# Designing a minibinder against a Dyella Peptidase_S41 domain

The target is the N-terminal domain of Peptidase_S41 from Dyella: MRTTTFVLLLIFPMLSTAVQATDADSSVQAAEHLIQTHYAHRDRLATIHRVLGIDRRLGAYRAAASDAELVARVNADLRVASKDVDLRLMLKDTGEAARSAEQGGEVCRGRSNKPSRTPRIAYFDIDAHLRLAVPTCSPA

The starting design is an 80-residue minibinder: SDLEKQFIAKPTDFLQVLGDYYLAEQAGDDDGAKKVVKENKKLIKEMKKLFRKNEDLMLVMQAALAQNGMDVDVLKPIFQ

Computed backbone of the complex, before any changes:
Amino acid sequence: MRTTTFVLLLIFPMLSTAVQATDADSSVQAAEHLIQTHYAHRDRLATIHRVLGIDRRLGAYRAAASDAELVARVNADLRVASKDVDLRLMLKDTGEAARSAEQGGEVCRGRSNKPSRTPRIAYFDIDAHLRLAVPTCSPA
Amino acid sequence: SDLEKQFIAKPTDFLQVLGDYYLAEQAGDDDGAKKVVKENKKLIKEMKKLFRKNEDLMLVMQAALAQNGMDVDVLKPIFQ
Repeated sequence: MRTTTFVLLLIFPMLSTAVQATDADSSVQAAEHLIQTHYAHRDRLATIHRVLGIDRRLGAYRAAASDAELVARVNADLRVASKDVDLRLMLKDTGEAARSAEQGGEVCRGRSNKPSRTPRIAYFDIDAHLRLAVPTCSPA
Repeated sequence: SDLEKQFIAKPTDFLQVLGDYYLAEQAGDDDGAKKVVKENKKLIKEMKKLFRKNEDLMLVMQAALAQNGMDVDVLKPIFQ
């Protein structure tokens, strides 16, 4: 069954030859720094750090063949580590990034339940290609 | 880091085993699915042991399965 080897290489990027090794790991480390700085759910940071660290050491991010594959892999890791659909990476030049910014009209509420000017989800540009969405306040 | 090196080799091989099992089940190839489990019995046992000792590795495996669209219900016989 030698033909299945090519399919597995395409499905499991960690078996592929890395093309963007250094830039991918640096982008993920920058994203993690922003998460550690801004993410409201402080109790989830240790698990996020360890999960991203394991996949970095496994070469999963370096094996991504495109920014879209990298985004998919990082988001899969963030989902299992945080269980938070609002914590996610995205491509800057897509309609998804634009729609996310427009949908971010909600703001944090203060201690007396007053609205603040802090958006509930903050968006950060990581590099020329990637944007990170980070929840900055706990859900009510 | 010797444990980390072992994580690199075994998780990759295990993902291939899960993929082979999944494809056999989707094709209705019951004999092929049984053969995958029989031929990889040691690796499956070792990975179950590693997952019990390292919850973060299990999370990474779950992320890999989700990224590849693998239905966990199809794979449950391997994890029992």

The site combines a helical surface with a loop near the target's N-terminus. On the helices, nonpolar Val51, Ile54, Leu58, Ala76 and Val80 lie among charged Arg50, Arg57, Arg73 and Asp77. The binder meets the site with helices 1 and 3.

All structures and changes in binding described here come from computation, not experiment. Each variant is compared with the reference, the best design up to that point. Mutated residues always belong to the binder.

## 1. Asn68→Thr

Predicted binding is essentially unchanged. Neither side chain at this helix 3 position holds a steady target contact. Elsewhere, binder Phe7 gains packing on target Leu58 and binder Leu57 on target Ile54, while binder Gln67 loses its hydrogen bond to target Arg73. These changes may cancel, and the starting design remains the reference.

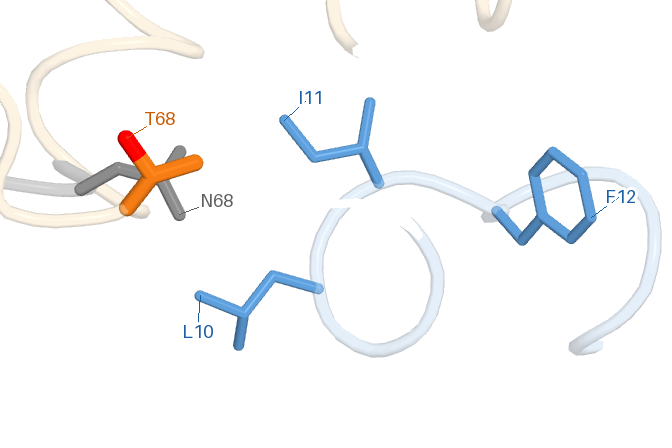
Asn68→Thr near target Leu10, Ile11 and Phe12, with the old side chain gray, the new one orange and target residues blue. These views use one predicted model apiece and draw its polar contacts as dashes; a bond that most other predictions lack is treated as absent in the text.

## 2. Leu15→Asn, Val60→Leu, Ala63→Val

This variant is predicted to bind far worse and has no reliable placement on the target. In the reference, Leu15 makes no steady contact, but on helix 3 Val60 rests against target Val51 and Ile54, and Ala63 against Ala76, Asp77 and Val80. Enlarging both may crowd a close fit, though no mutation is tested alone.

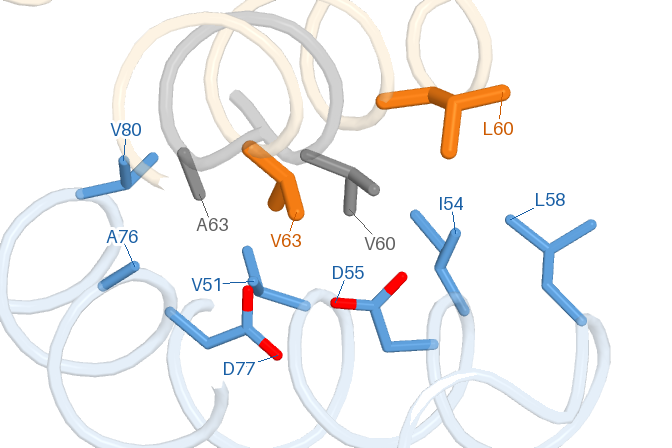
Val60→Leu and Ala63→Val with target Val51, Ile54, Ala76, Asp77 and Val80.

## 3. Leu59→Tyr

The modelled interface deteriorates. Leu59, on helix 3, spans target Val51 and Val80. Tyrosine keeps Val51 but exchanges Val80 for Thr47, suggesting that its long, flat ring fits between the valines less well than leucine's branched tip.

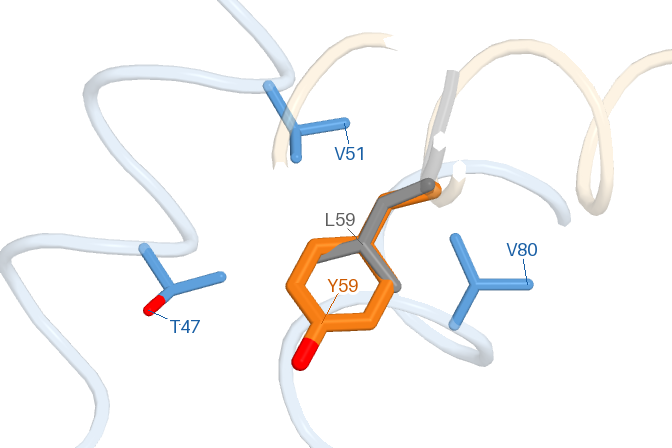
Leu59→Tyr with target Thr47, Val51 and Val80.

## 4. Leu59→Asn, Gln67→Trp, Asn68→Trp

These mutations are predicted to diminish binding sharply, and the binder's position becomes uncertain. Asparagine puts a polar amide where Leu59 covered the target's valines. Trp67 replaces the glutamine that hydrogen-bonded to target Arg73, and Trp68 adds bulk next door. Any of these could contribute.

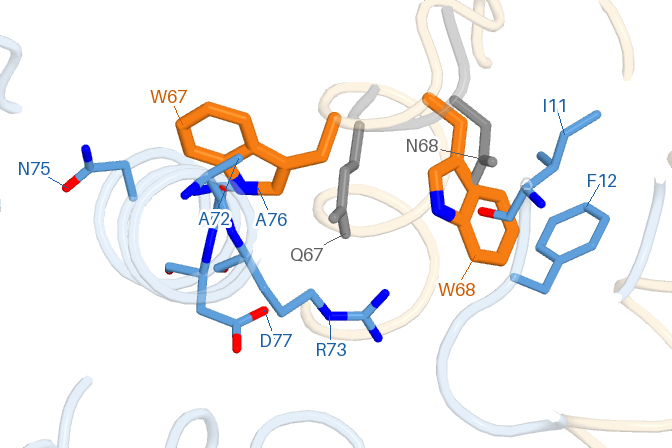
Gln67→Trp and Asn68→Trp, laid onto the reference pose, near target Phe12, Ala72, Arg73 and Ala76.

## 5. Asp20→Ile, Asp56→Tyr, Ala63→Met

The result is far inferior by the score, with no dependable binding mode. Asp20 has no steady target partner, whereas Asp56 on helix 3 forms a salt bridge with target Arg50 that tyrosine cannot reproduce. Methionine also demands much more room than Ala63. Lost charge pairing and crowding are both plausible causes.

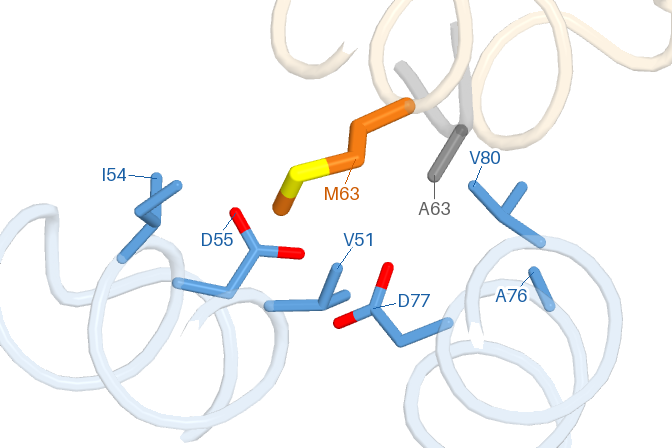
Ala63→Met with target Val51, Ile54, Ala76, Asp77 and Val80.

## 6. Leu15→Val, Ala64→Leu, Asn68→Leu

The modelled interface holds level, and the reference stays. Positions 15 and 68 lack steady contacts before and after, and Leu64 only grazes target Arg73, as alanine did. The added hydrophobic surface apparently finds little to cover.

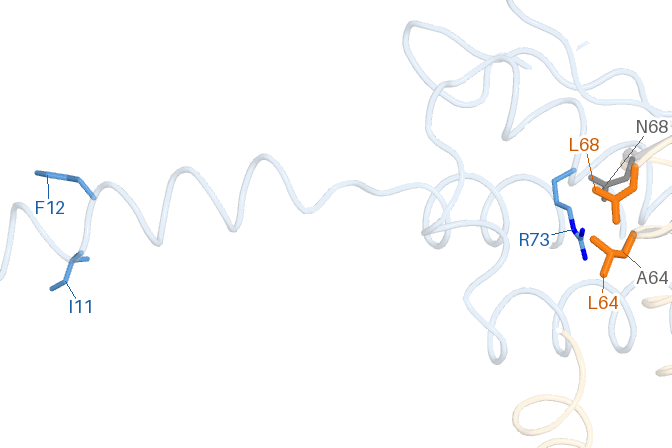
Ala64→Leu and Asn68→Leu near target Ile11, Phe12 and Arg73.

## 7. Asp56→Gln, Val60→Glu, Gln67→Trp

Binding is predicted to be much worse, and no convincing complex emerges. Gln56 lacks the charge that paired with target Arg50, Glu60 brings a carboxylate to the position facing nonpolar Val51 and Ile54, and Trp67 again removes the glutamine beside Arg73. Burying that carboxylate would probably be costly, but its share cannot be separated.

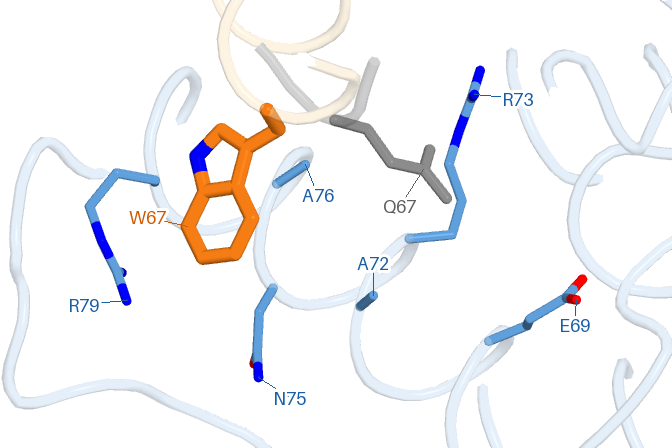
Gln67→Trp, laid onto the reference pose, near target Ala72, Arg73, Asn75 and Ala76.

## 8. Pro11→Ala

The variant is predicted to bind better and becomes the reference. Neither residue contacts the target steadily, but the pose shifts and binder Leu57 settles against target Ile54. Proline lacks the backbone NH used in helical hydrogen bonding, so alanine may let helix 1 adopt a more favorable shape.

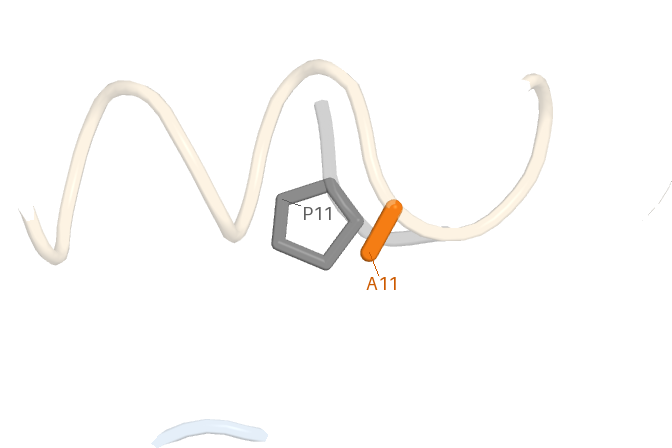
Pro11→Ala, with no target residue close enough to be drawn.

## 9. Ile8→Arg, Ile44→Val, Arg52→Asp

The modelled interface improves, and all three mutations are carried forward. On helix 1, Arg8 preserves isoleucine's packing on target Leu58 and adds a hydrogen bond to the backbone of target Arg57. Arginine can do both because it has a nonpolar stem and a polar tip. Positions 44 and 52 on helix 2 make no steady target contact, so Arg8 is the likeliest contributor, although it is not isolated.

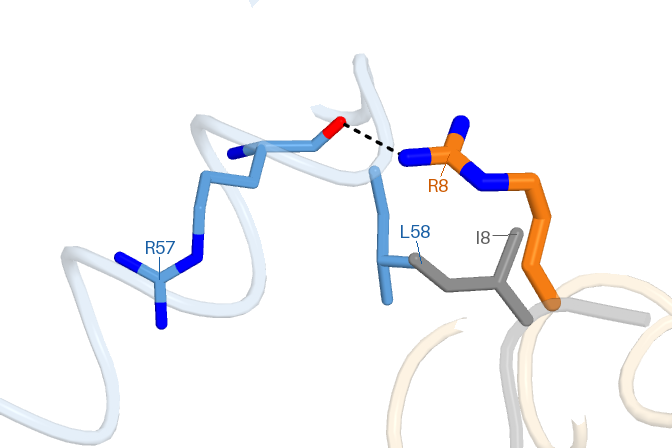
Ile8→Arg with target Arg57 and Leu58.

## 10. Thr12→Gln, Leu18→Val, Ala63→Ser

This combination is predicted to boost binding and becomes the new reference. Ser63 retains alanine's packing on target Ala76, Asp77 and Val80 and adds hydrogen bonds to the side chain and backbone of Asp77. A hydroxyl seems to supply a polar partner with little extra bulk.

Gln12 reaches target Phe12, which threonine did not, while position 18 stays out of contact. As the pose shifts, binder Gln67 gives up its hydrogen bond to target Arg73 and packs against Ala76. The gain belongs to the set as a whole.

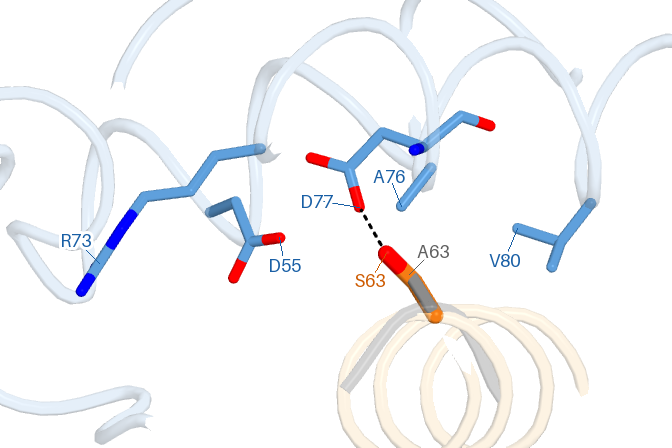
Ala63→Ser, with the old binder laid onto the new pose, beside target Arg73, Ala76, Asp77 and Val80.

## 11. Arg8→Val, Ala11→Phe, Leu23→Gln

Little changes by the score, so the reference stands. Val8 keeps target Leu58 but loses the backbone bond to Arg57, and Gln23 drops leucine's contact with target Phe6. Phe11 now lies against Leu58, while binder Phe7 moves from Leu58 to Ile54 in a shifted pose. The new aromatic packing may offset the losses.

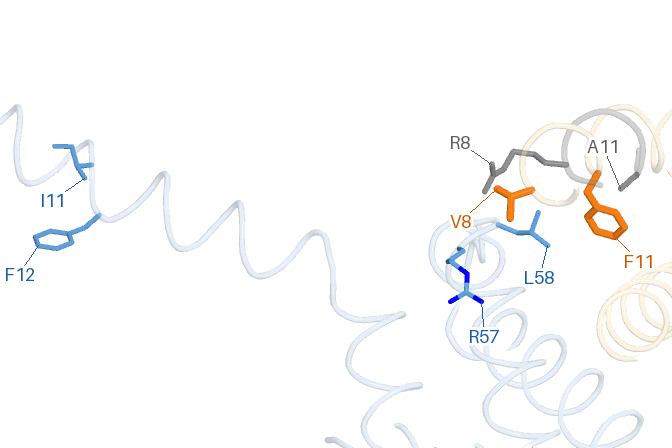
Arg8→Val and Ala11→Phe with target Ile11, Phe12, Arg57 and Leu58.

## 12. Gln16→Leu, Leu23→Phe, Asp56→Ser

Predicted binding stays about the same, and the variant is not kept. Leu16 packs against target Leu8, where glutamine only brushed Thr5, and Phe23 maintains the contact with Phe6. Binder Phe7, Leu15 and Met61 also gain contact with target Phe12. Ser56 replaces the salt bridge to target Arg50 with a hydrogen bond. The bridge is thus dispensable here, perhaps because the extra packing compensates.

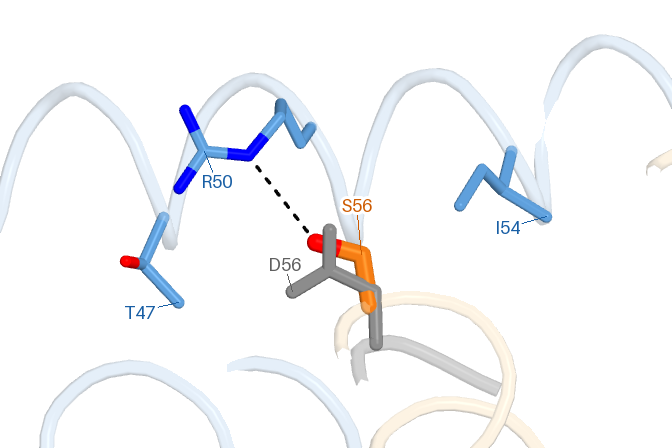
Asp56→Ser with target Thr47, Arg50 and Ile54.

## 13. Gln16→Met

The mutation is neutral by the score and is not adopted. Like leucine at this helix 1 position, methionine reaches target Leu8. The pairing is chemically suitable, but a contact on a possibly flexible loop may be worth little.

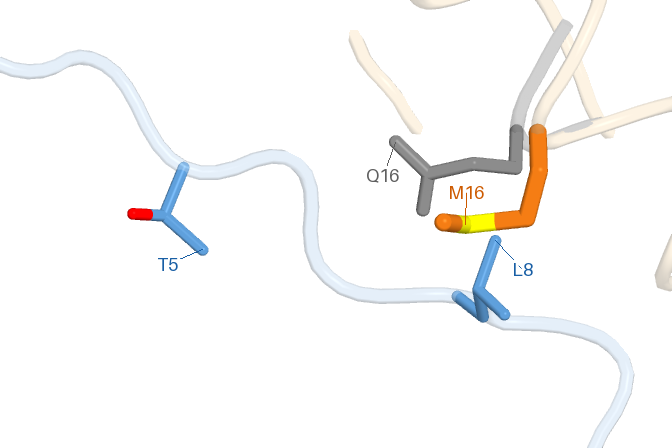
Gln16→Met with target Thr5 and Leu8.

## 14. Leu15→Ile, Asp56→Tyr, Leu59→Asn

The modelled interface deteriorates badly. Tyr56 spreads over target Thr47, Arg50 and Val51 without a salt bridge, and Asn59 keeps Val80 but loses Val51. Ile15 gives up a faint contact with target Leu8, and the shifted pose separates binder Ser63 from target Ala76. Tyr56 and Asn59 have each appeared in another strongly disfavored variant, which casts suspicion on both without apportioning the loss.

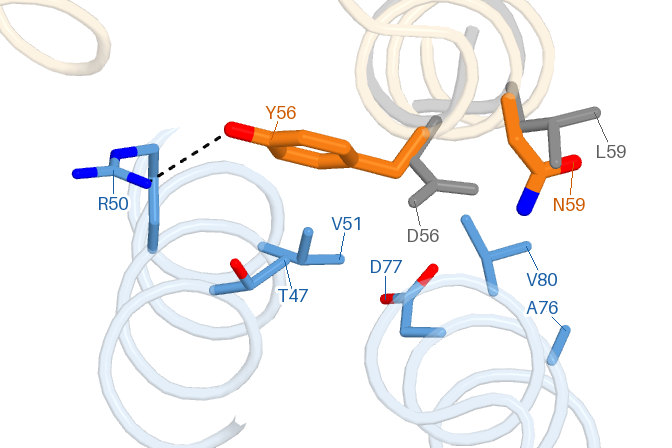
Asp56→Tyr and Leu59→Asn, with the old binder laid onto the new pose, beside target Thr47, Arg50, Val51 and Val80.

## 15. Leu59→Val

Valine is predicted to bind worse. It still touches target Val51 and Val80, so contact partners alone do not explain the loss. The shorter side chain may fill the space less completely, and valine is also less suited to a helix. Together with the tyrosine result, this points to a preference for leucine's size and shape.

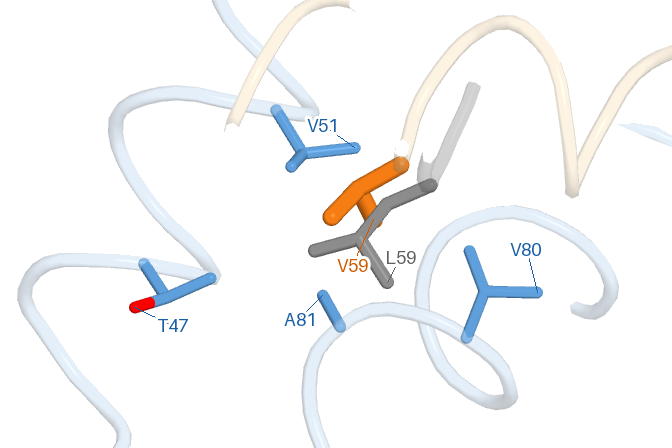
Leu59→Val with target Thr47, Val51, Val80 and Ala81.

## 16. Leu23→Gln

There is no appreciable change in predicted binding, and leucine stays. Glutamine trades packing on target Phe6 for a hydrogen bond to the backbone of Thr3. This part of helix 1 appears to accept either kind of contact.

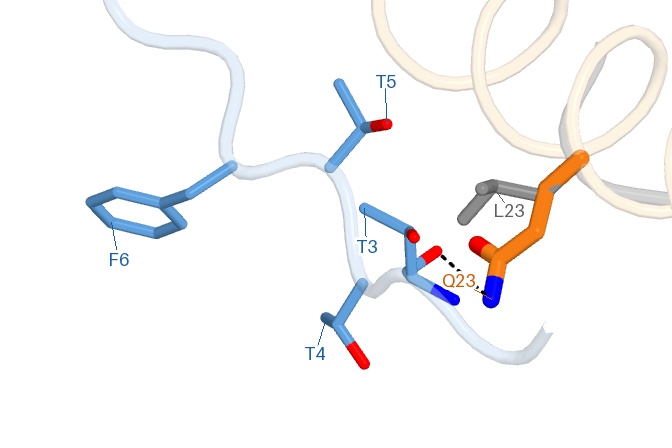
Leu23→Gln with target Thr3, Thr4, Thr5 and Phe6.

## 17. Gln12→Arg

The variant ties with the reference by the score and is not retained. The pose shifts, and arginine loses glutamine's contact with target Phe12. That contact therefore seems inessential, which hints that Ser63 mattered more than Gln12 in variant 10.

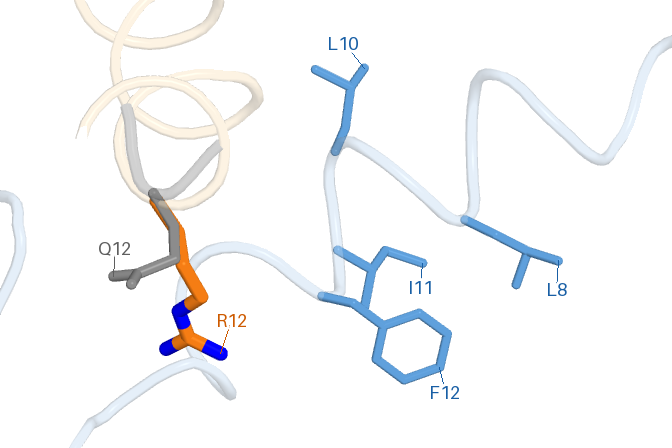
Gln12→Arg with target Leu8, Leu10, Ile11 and Phe12.

## The final design and what the target wants

The best design overall is variant 10: SDLEKQFRAKAQDFLQVVGDYYLAEQAGDDDGAKKVVKENKKLVKEMKKLFDKNEDLMLVMQSALAQNGMDVDVLKPIFQ

It carries Ile8→Arg, Pro11→Ala, Thr12→Gln, Leu18→Val, Ile44→Val, Arg52→Asp and Ala63→Ser. It is predicted to bind far better than the starting design, and its interface is modelled with confidence.

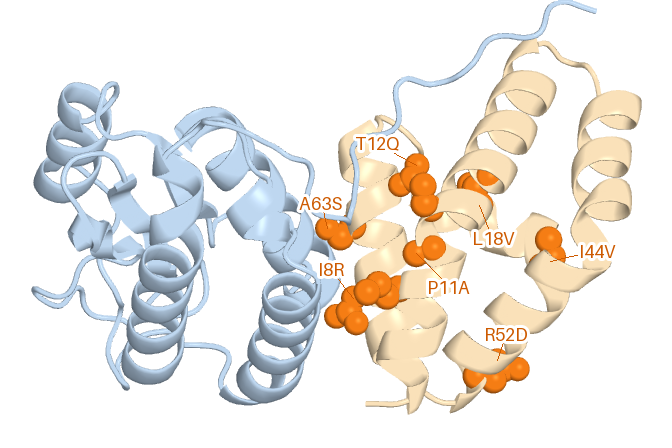
The whole final complex, with the target pale blue, the binder pale orange and side chains that differ from the start as orange spheres.

The predictions favor a closely fitted helix 3, with aliphatic Leu57, Leu59 and Val60 covering target Ile54, Val51 and Val80. Leucine at 59 has the most direct support. Polar partners complete this face: a small hydroxyl at 63 for target Asp77, aspartate at 56 for Arg50 (serine is tolerated in one combination), and Gln67 against Arg73 and Ala76.

On helix 1, the favored arrangement has alanine rather than proline at 11, Phe7 and Arg8 against target Leu58, and Glu4 paired with target Arg57, whose backbone Arg8 also binds. Binder positions 12, 16 and 23, facing the target's N-terminal loop, are permissive, and extra packing there shows no clear benefit by itself.

The predictions argue against tyrosine or valine at 59. With less certainty, because these changes come only in combinations, they also discourage asparagine at 59, a larger or charged residue at 60, valine or methionine at 63, and bulky aromatics at 56 or 67.